Substitutions in a minibinder against a Niastella Knr4/Smi1-like protein

The target was a Knr4/Smi1-like domain-containing protein from Niastella, possibly a single domain of it: MNFLNESYLKFQFIYPPEYIRIVELGLVNIQPWEILVDDRVKLRYEGLKSRYPERKLIPFAQRRDCDDVACWDLNNEGKLIIIHDYASVGYELVKEYNTFWDWFRDAIDDMVNFINDDIE

The starting design was a 93-residue minibinder: MRRIRTLDDLEDVLEEYYDLLAERPDDELARALLRTAEKFLEHVERLRERRERYGRRARRIVRRVRRSISRFEYAIYYFEHDDEFRRFRRRRR

The two are predicted to dock like this:
């Protein structure tokens, strides 16, 4: 598994240790969220850079059922934000999280909720 | 992975995961996975109350929950053996 590195980015970025931990423990497919690595993270990174040129975003996860992407916002001290990709510029911000674990708990809750919907 | 064919099998596995994860109240990852196990156990209880143990719906839910928890297997393995991992790192003294 390959992350975005300084050679590719042309600047330094250090992935948060919490994120590295879940990836190393294989928690990479929490449907509908999936972790972005290898060519898919590069593709999303370049797309976000092109579509939102005034932002500086490091994507790290995406939803498979819509165009939502979880990113660290390097213009705002690495704040974890959800971007609705392909939205008109200025309308892409969906949500902000205070911690990685706040996002991770929501991602897990989404996974559980898909199963519960079938019961009802 | 252990074979999970019935609601009883699923409940047994989920209770084992719950007990293991509950031993680590200060670990944020363990707490998140514990919450998942709790919600799935509530699901099993609701199916039992409706007496859906062997119906088509119950089999589908067992399969979907089993798939979800299989994504956690390496993390569960880590928690099962974390004392061994800690002792290994301490030997560098």
């Amino acid at each position: 598994m390959n992350f975005l590195n300084e050679s590719y980015l042309k600047f330094q970025f250090i992935y948060p240790p919490e994120y590295i931990r879940i990836v190393e423990l294989g928690l990479v497919n929490i449907q509908p969220w999936e972790i972005l690595v290898d060519d898919r993270v590069k593709l999303r990174y370049e797309g976000l850079k092109s579509r939102y040129p005034e932002r500086k975003l490091i994507p790290f996860a995406q939803r498979r059922d819509c165009d939502d992407v979880a990113c660290w916002d390097l213009n705002n001290e690495g704040k974890l934000i959800i971007i609705h990709d392909y939205a008109s510029v200025g309308y892409e911000l969906v949500k902000e999280y205070n911690t990685f674990w706040d996002w991770f708990r929501d991602a897990i809750d989404d996974m559980v909720n898909f199963i519960n919907d079938d019961i009802e | 992975m252990r074979r999970i064919r019935t609601l009883d099998d699923l409940e047994d596995v989920l209770e084992e995961y719950y007990d293991l994860l509950a031993e680590r109240p200060d670990d944020e990852l363990a707490r998140a996975l514990l919450r998942t196990a709790e919600k799935f156990l509530e699901h099993v209880e609701r199916l039992r109350e409706r007496r859906e143990r062997y119906g088509r719906r119950a089999r589908r839910i067992v399969r979907r929950v089993r798939r979800s928890i299989s994504r956690f297997e390496y993390a569960i393995y880590y928690f099962e053996h974390d004392d061994e991992f800690r002792r290994f790192r301490r030997r560098r003294r």

The site lay along two helical stretches of the target and their adjoining loops. One part ran from Arg21 to Asn29 and included Leu25 and Leu27. The other ran from Trp101 to Glu120, with nonpolar Phe104, Ile108, Met111, Val112 and Ile115 among charged residues such as Arg105, Asp109 and Asp118. The binder met this surface mainly through its second and third helices.

All structures and outcomes here were predicted by computer, and none was tested experimentally. Each variant was made from the running best, initially the starting design, and compared with it.

1. Glu28 to Asp shortened a side chain in the binder's second helix that lay against the target's Trp101 and formed a salt bridge with its Arg105. This substitution greatly reduced predicted binding. The variant could not be placed reliably on the target. Asp kept the charge but was one methylene shorter, so reach may have mattered.

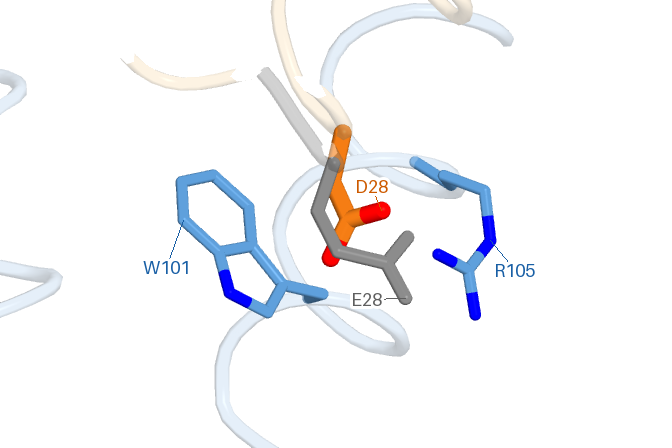
Glu28 to Asp, laid onto the earlier design's pose, with the old side chain in gray, the new one in orange and target Trp101 and Arg105 in blue. Each close-up shows one of several predicted models, with close polar atoms joined by dashes; only those that persist from model to model count as bonds in the text.

2. Arg2 to Phe changed a loop residue near the binder's N-terminus that had no steady contact with the target. The predicted hold on the target became far looser, and no dependable binding arrangement emerged. The contacts did not explain this. It suggested that the starting pose was easily upset, a reason for caution in interpreting other losses from this design.

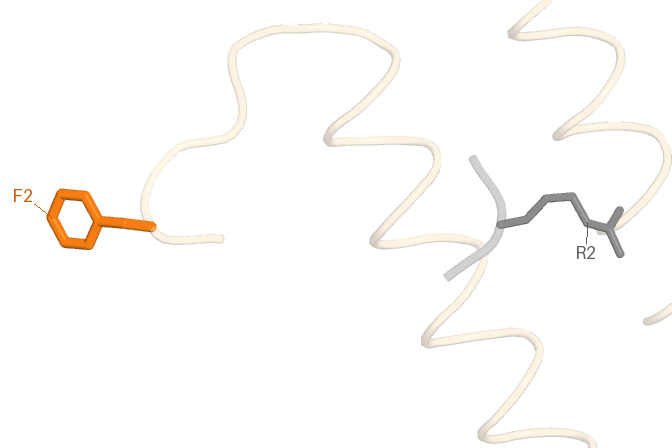
Arg2 to Phe, laid onto the earlier design's pose, with no target residue close enough to be drawn.

3. Glu28 to Ala cut the side chain that met target Trp101 and Arg105 down to a methyl group. Against the running best, the variant lost heavily on predicted affinity, and its position on the target was uncertain. Ala suits a helix well, so the missing length and charge were likelier causes than damage to the helix.

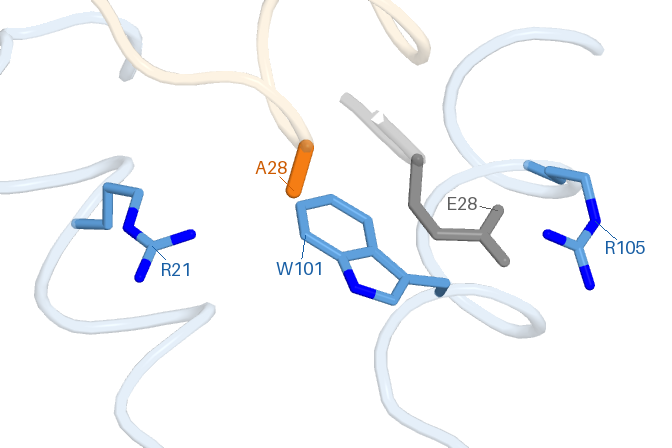
Glu28 to Ala, with target Arg21, Trp101 and Arg105.

4. Leu29 to Phe and Arg35 to Val were made together in the second helix. Leu29 had nestled among the target's Arg21, Leu27, Trp101 and Phe104, while Arg35 had paired with its Asp109. The model estimated that binding was sharply diminished and gave no trustworthy complex. The ring may have crowded the space around Leu29, or the short, branched Val may have suited the helix poorly; the two effects could not be separated.

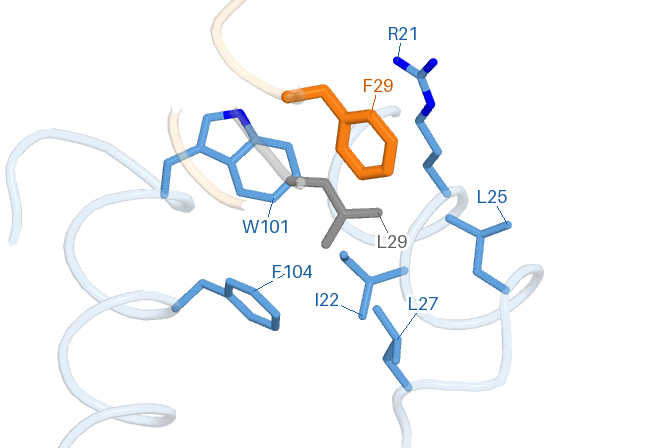
Leu29 to Phe, with target Arg21, Leu27, Trp101 and Phe104 among the residues drawn.

5. Tyr74 to His altered a third-helix residue that rested on the target's Leu25. Predicted binding deteriorated badly, leaving the docking unresolved. The smaller, more polar ring of His would probably have made a poorer cover for a leucine.

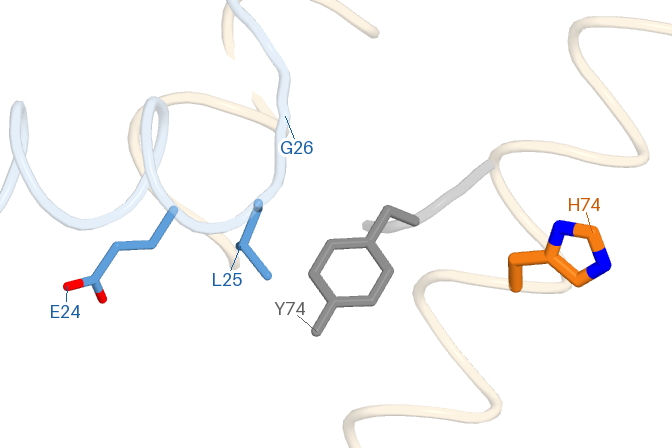
Tyr74 to His, laid onto the earlier design's pose, with target Glu24, Leu25 and Gly26.

6. Phe40 to Tyr was combined with Arg64 to Tyr. Phe40, in the second helix, had lain against target Val112 and Ile115, and Arg64, in the third, had formed a salt bridge with target Asp118. The variant was expected to bind much worse and had no well-defined pose. Either a hydroxyl on a nonpolar patch or the loss of a charge pair could have been responsible.

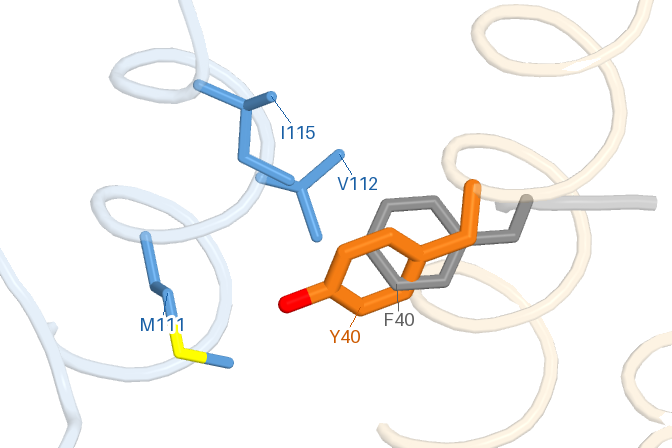
Phe40 to Tyr, with target Met111, Val112 and Ile115.

7. Ser68 to Asp and Phe72 to Leu changed successive turns of the third helix. Ser68 had touched the target's Met111, and Phe72 had spanned its Leu27, Ile108 and Met111. In this binder, the pair greatly reduced predicted binding, and no reliable placement was found. A carboxylate beside methionine and a smaller side chain over the hydrophobic cluster were both plausible liabilities.

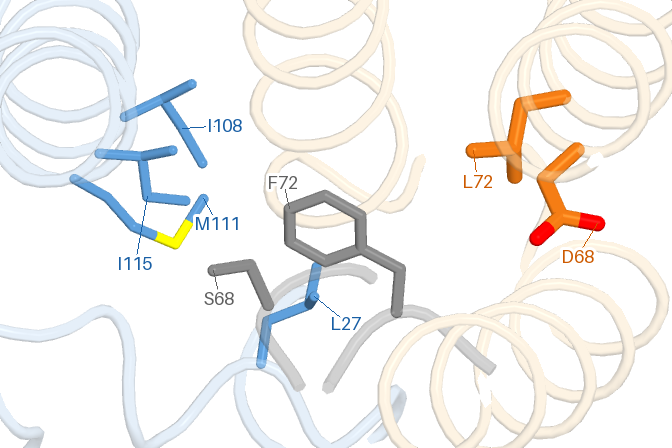
Phe72 to Leu and Ser68 to Asp, laid onto the earlier design's pose, with target Leu27, Ile108, Met111 and Ile115.

8. Phe40 to Ile and Ser68 to Leu put aliphatic side chains where the binder had met target Val112 and Ile115, and target Met111, respectively. The modelled hold was far looser, and the binder adopted a different pose. Ile40 only grazed Val112, and Leu68 found no steady partner. Nonpolar character alone was evidently insufficient, probably because shape mattered at one or both positions.

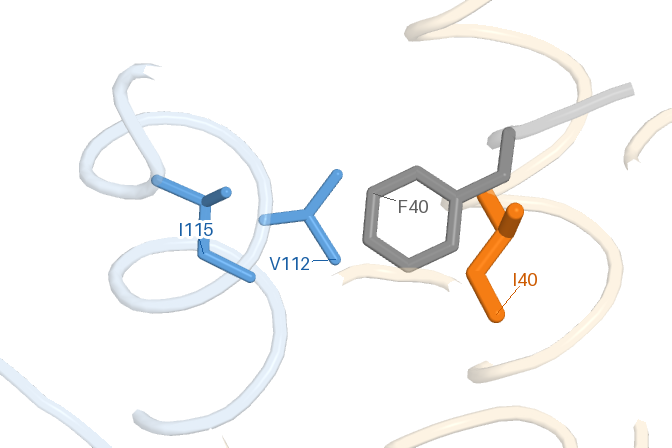
Phe40 to Ile, with target Val112 and Ile115.

9. Glu28 to Arg came with Ile61 to Thr. Glu28 had engaged the target's Trp101 and Arg105, and Ile61, in the third helix, had touched its Ile119. The variant lost to the running best by a wide margin on predicted affinity and could not be docked with confidence. Repulsion between the new arginine and target Arg105 was a reasonable suspect, although Thr61 might have contributed.

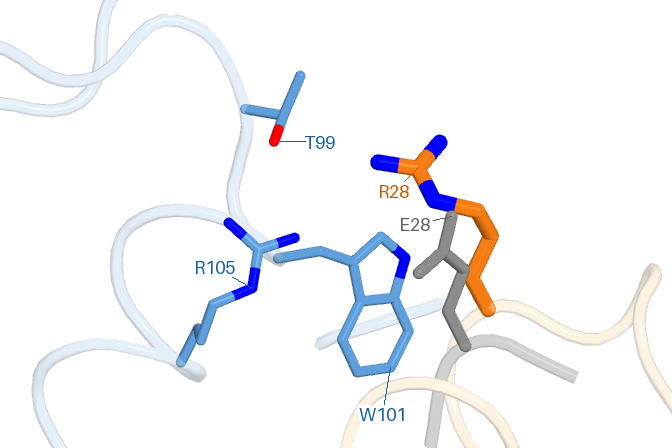
Glu28 to Arg, with target Thr99, Trp101 and Arg105.

10. Leu29 to His replaced the binder's leucine among target Arg21, Leu27, Trp101 and Phe104. The model estimated a steep fall in binding and settled on no clear pose. A flat, polar imidazole was probably a poor match for these largely hydrophobic surroundings.

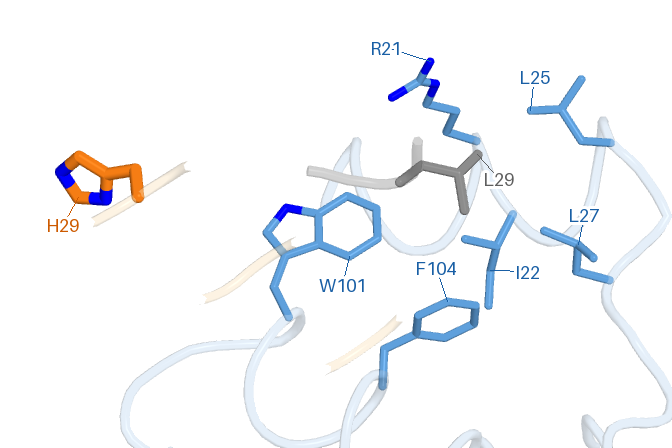
Leu29 to His, laid onto the earlier design's pose, with target Arg21, Leu27, Trp101 and Phe104 among the residues drawn.

11. Glu28 to Gln preserved the length of the side chain beside target Trp101 and Arg105 but removed its charge. Predicted binding deteriorated severely, with no credible arrangement of the complex. Taken with the Asp and Ala variants, this suggested that the starting design needed both the reach and the charge of glutamate.

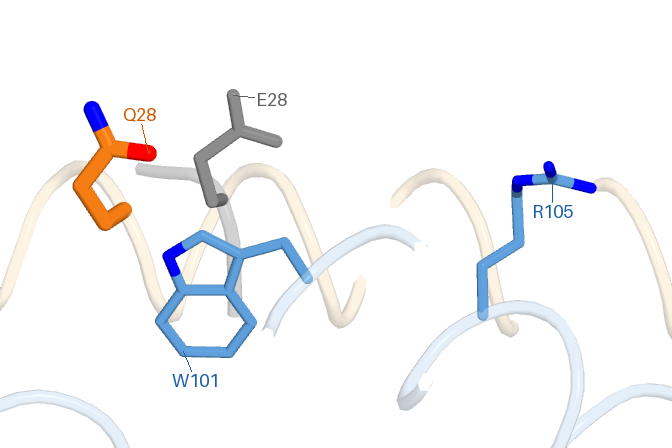
Glu28 to Gln, with target Trp101 and Arg105.

12. Arg57 to Asp and Phe72 to Val were both in the third helix. Arg57 had no steady target contact, whereas Phe72 had covered the target's Leu27, Ile108 and Met111. The variant was predicted to bind much worse, and its placement remained uncertain. Val probably could not fill the space left by the ring, but the charge reversal at 57 could not be excluded as a cause.

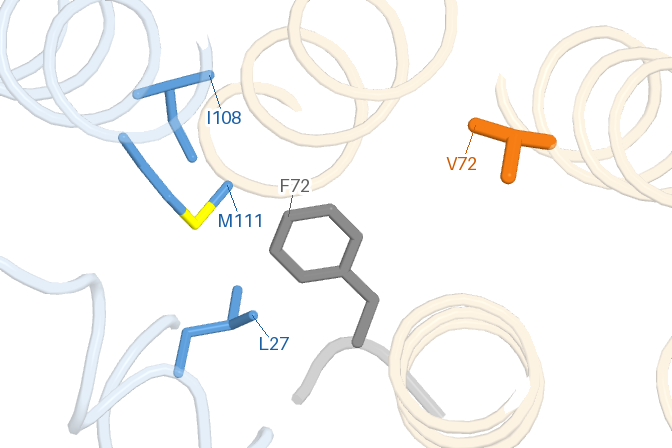
Phe72 to Val, laid onto the earlier design's pose, with target Leu27, Ile108 and Met111.

13. Arg71 to Thr shortened a third-helix side chain that had lain against the target's Asn29 and hydrogen-bonded to its backbone. This substitution boosted predicted binding, and the variant became the running best. Thr71 rested on target Leu27 instead. A compact side chain may have let the helix settle against that loop more comfortably than a long, flexible arginine, even at the cost of a hydrogen bond.

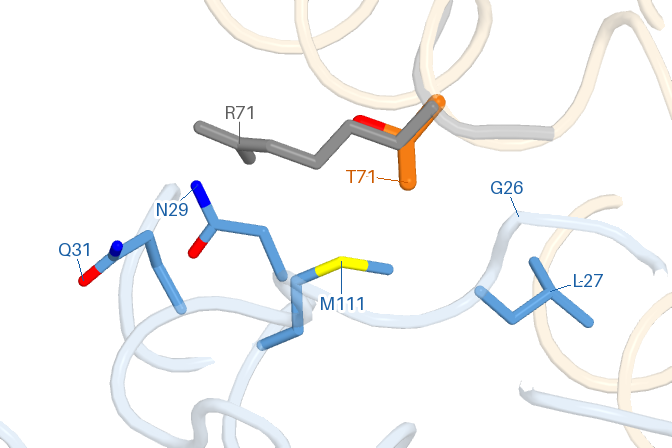
Arg71 to Thr, with target Gly26, Leu27, Asn29, Gln31 and Met111.

14. Leu29 to Glu, made with Thr71 now in place, introduced an acid where the binder contacted target Arg21, Leu27, Trp101 and Phe104. The computed hold became far looser, and no reliable pose remained. The cost of burying a carboxylate against nonpolar groups probably outweighed any attraction to Arg21.

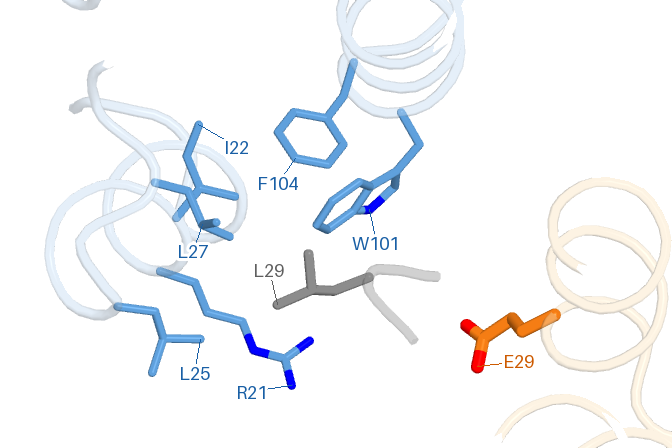
Leu29 to Glu, laid onto the earlier design's pose, with target Arg21, Leu27, Trp101 and Phe104 among the residues drawn.

15. Arg35 to Tyr was paired with Ile61 to Lys. Arg35 had formed a salt bridge with the target's Asp109, while Ile61 no longer had a steady contact in the running best. The variant won by a wide margin on predicted affinity, and both substitutions were carried forward. Tyr35 lay against target Arg105, Ile108 and Asp109 and hydrogen-bonded to Asp109; Lys61 only brushed Asp118 and Ile119. The binder's Ala32, Phe40 and His43 gained contacts with target Trp101, Met111 and Val112, respectively. Meanwhile, its Glu28 lost the salt bridge to Arg105, and its Leu29 left Leu27 and Phe104. Tyrosine plausibly helped by adding a broad surface while still engaging the acid, but neither substitution was tested alone.

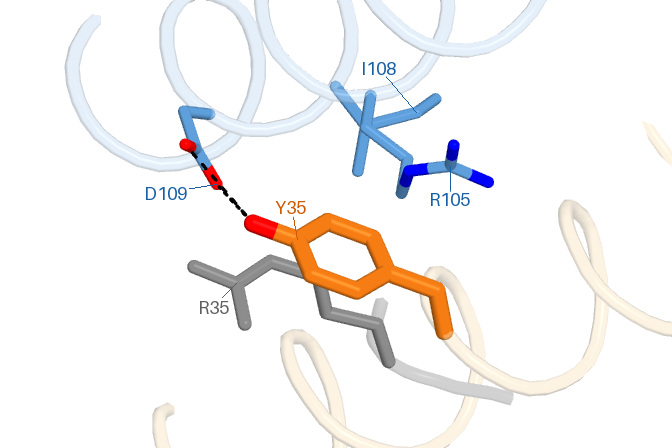
Arg35 to Tyr, with target Arg105, Ile108 and Asp109.

16. Asp26 to Glu accompanied Tyr78 to Lys. Asp26 sat in a binder loop without steady target contact, and Tyr78, in the third helix, leaned on the target's Leu25. The model estimated that binding was greatly diminished. Glu26 still had no partner, while Lys78 touched Leu25 and hydrogen-bonded to the backbone of target Glu24. Among other shifts, the binder's Phe40 lost target Val112 and Ile115, and its Glu28 came close to the like-charged target Glu18. Losing the ring at 78 may have unsettled the interface, though the loop change could also have done so.

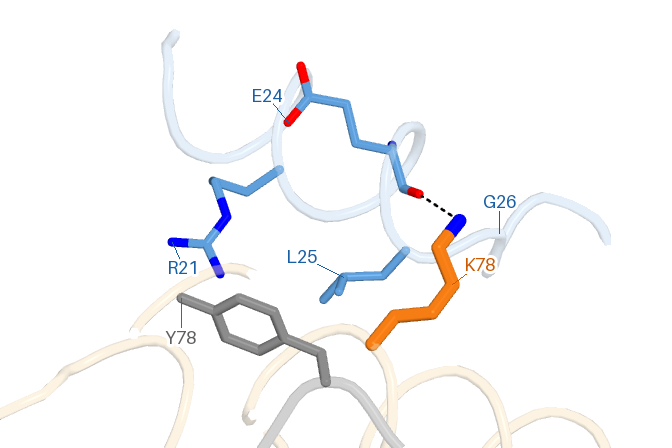
Tyr78 to Lys, with target Arg21, Glu24, Leu25 and Gly26.

17. Lys61 to Tyr put a ring where the binder had only skimmed target Asp118 and Ile119. Predicted binding deteriorated. Tyr61 met the target's Ile115 and Ile119 and hydrogen-bonded to its Asn116, and the binder's Leu29 regained target Leu27 and Phe104. However, binder Ala32, Tyr35 and His43 lost target Trp101, Arg105 and Val112, respectively. The ring seemed to win local contacts at the expense of the second helix's seating.

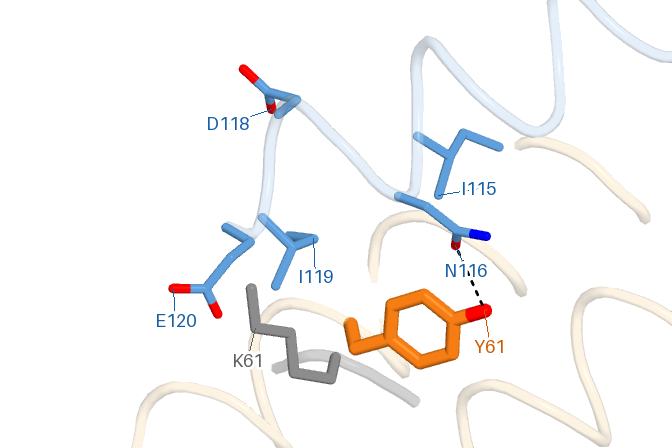
Lys61 to Tyr, with target Ile115, Asn116, Asp118, Ile119 and Glu120.

18. Glu45 to Arg reversed the charge of a second-helix residue with no steady target contact. The variant was expected to bind about as well as the running best, which was retained. Arg45 found no partner either, consistent with a position outside the interface. Elsewhere, binder Arg64 gained a contact with target Ile115, and binder Arg60 lost one with target Glu120.

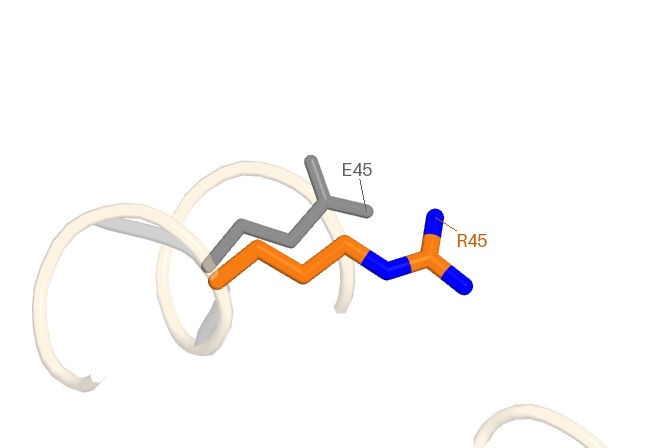
Glu45 to Arg, with no target residue close enough to be drawn.

19. His43 to Tyr enlarged a second-helix ring that lay against the target's Val112, Ile115 and Asn116. In this binder, the substitution reduced predicted binding. Tyr43 kept the same partners, and the shifts at binder Arg60 and Arg64 matched those in the Glu45 to Arg variant, so the contacts did not explain the loss. The larger ring may simply have fitted less well.

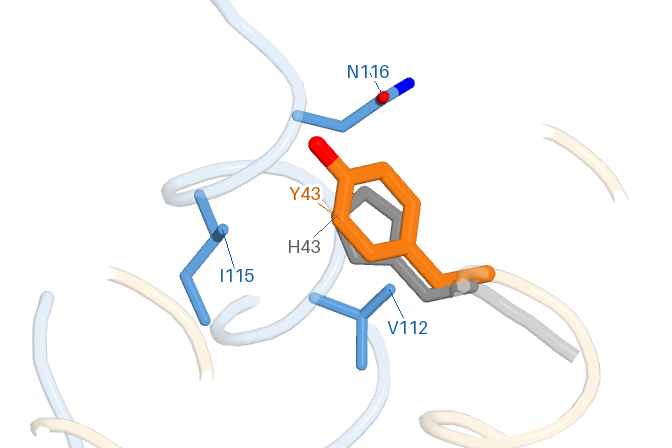
His43 to Tyr, with target Val112, Ile115 and Asn116.

The overall best was variant 15, carrying Arg35 to Tyr, Ile61 to Lys and Arg71 to Thr. It was predicted to bind far better than the starting design, with a confidently modelled interface.

Its sequence was: MRRIRTLDDLEDVLEEYYDLLAERPDDELARALLYTAEKFLEHVERLRERRERYGRRARRKVRRVRRSISTFEYAIYYFEHDDEFRRFRRRRR

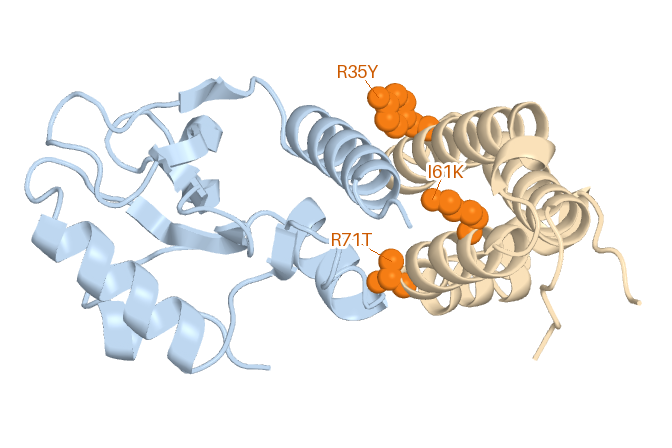
The whole final complex, with the target in pale blue, the binder in pale orange and the side chains that differ from the start as orange spheres.

The predictions favored a binder that covered the target's nonpolar surface with well-fitted side chains. In the second helix, that meant Leu29 against target Arg21 and Trp101, Phe40 over Met111, Val112 and Ile115, and His rather than Tyr at 43. Tyr35, offering both a ring and a hydrogen bond to target Asp109, was favored in combination with a flexible Lys61. Glutamate was the preferred residue at 28, beside target Trp101, although its salt bridge to Arg105 was absent from the best design.

In the third helix, the predictions favored a compact Thr71, Phe72 over target Leu27, Ile108 and Met111, and Tyr74 and Tyr78 on target Leu25. Binder Asp27 and Arg64 supplied salt bridges to target Arg21 and Asp118 at either end of the site. The case for keeping Phe40, Arg64, the small Ser68, Phe72 and Tyr78 was less direct, since each was changed only alongside another residue. The predictions argued against polar or charged residues at 29, shrinking the aromatic side chains, and tyrosine at 43 or 61, where retained or added contacts did not bring better modelled binding.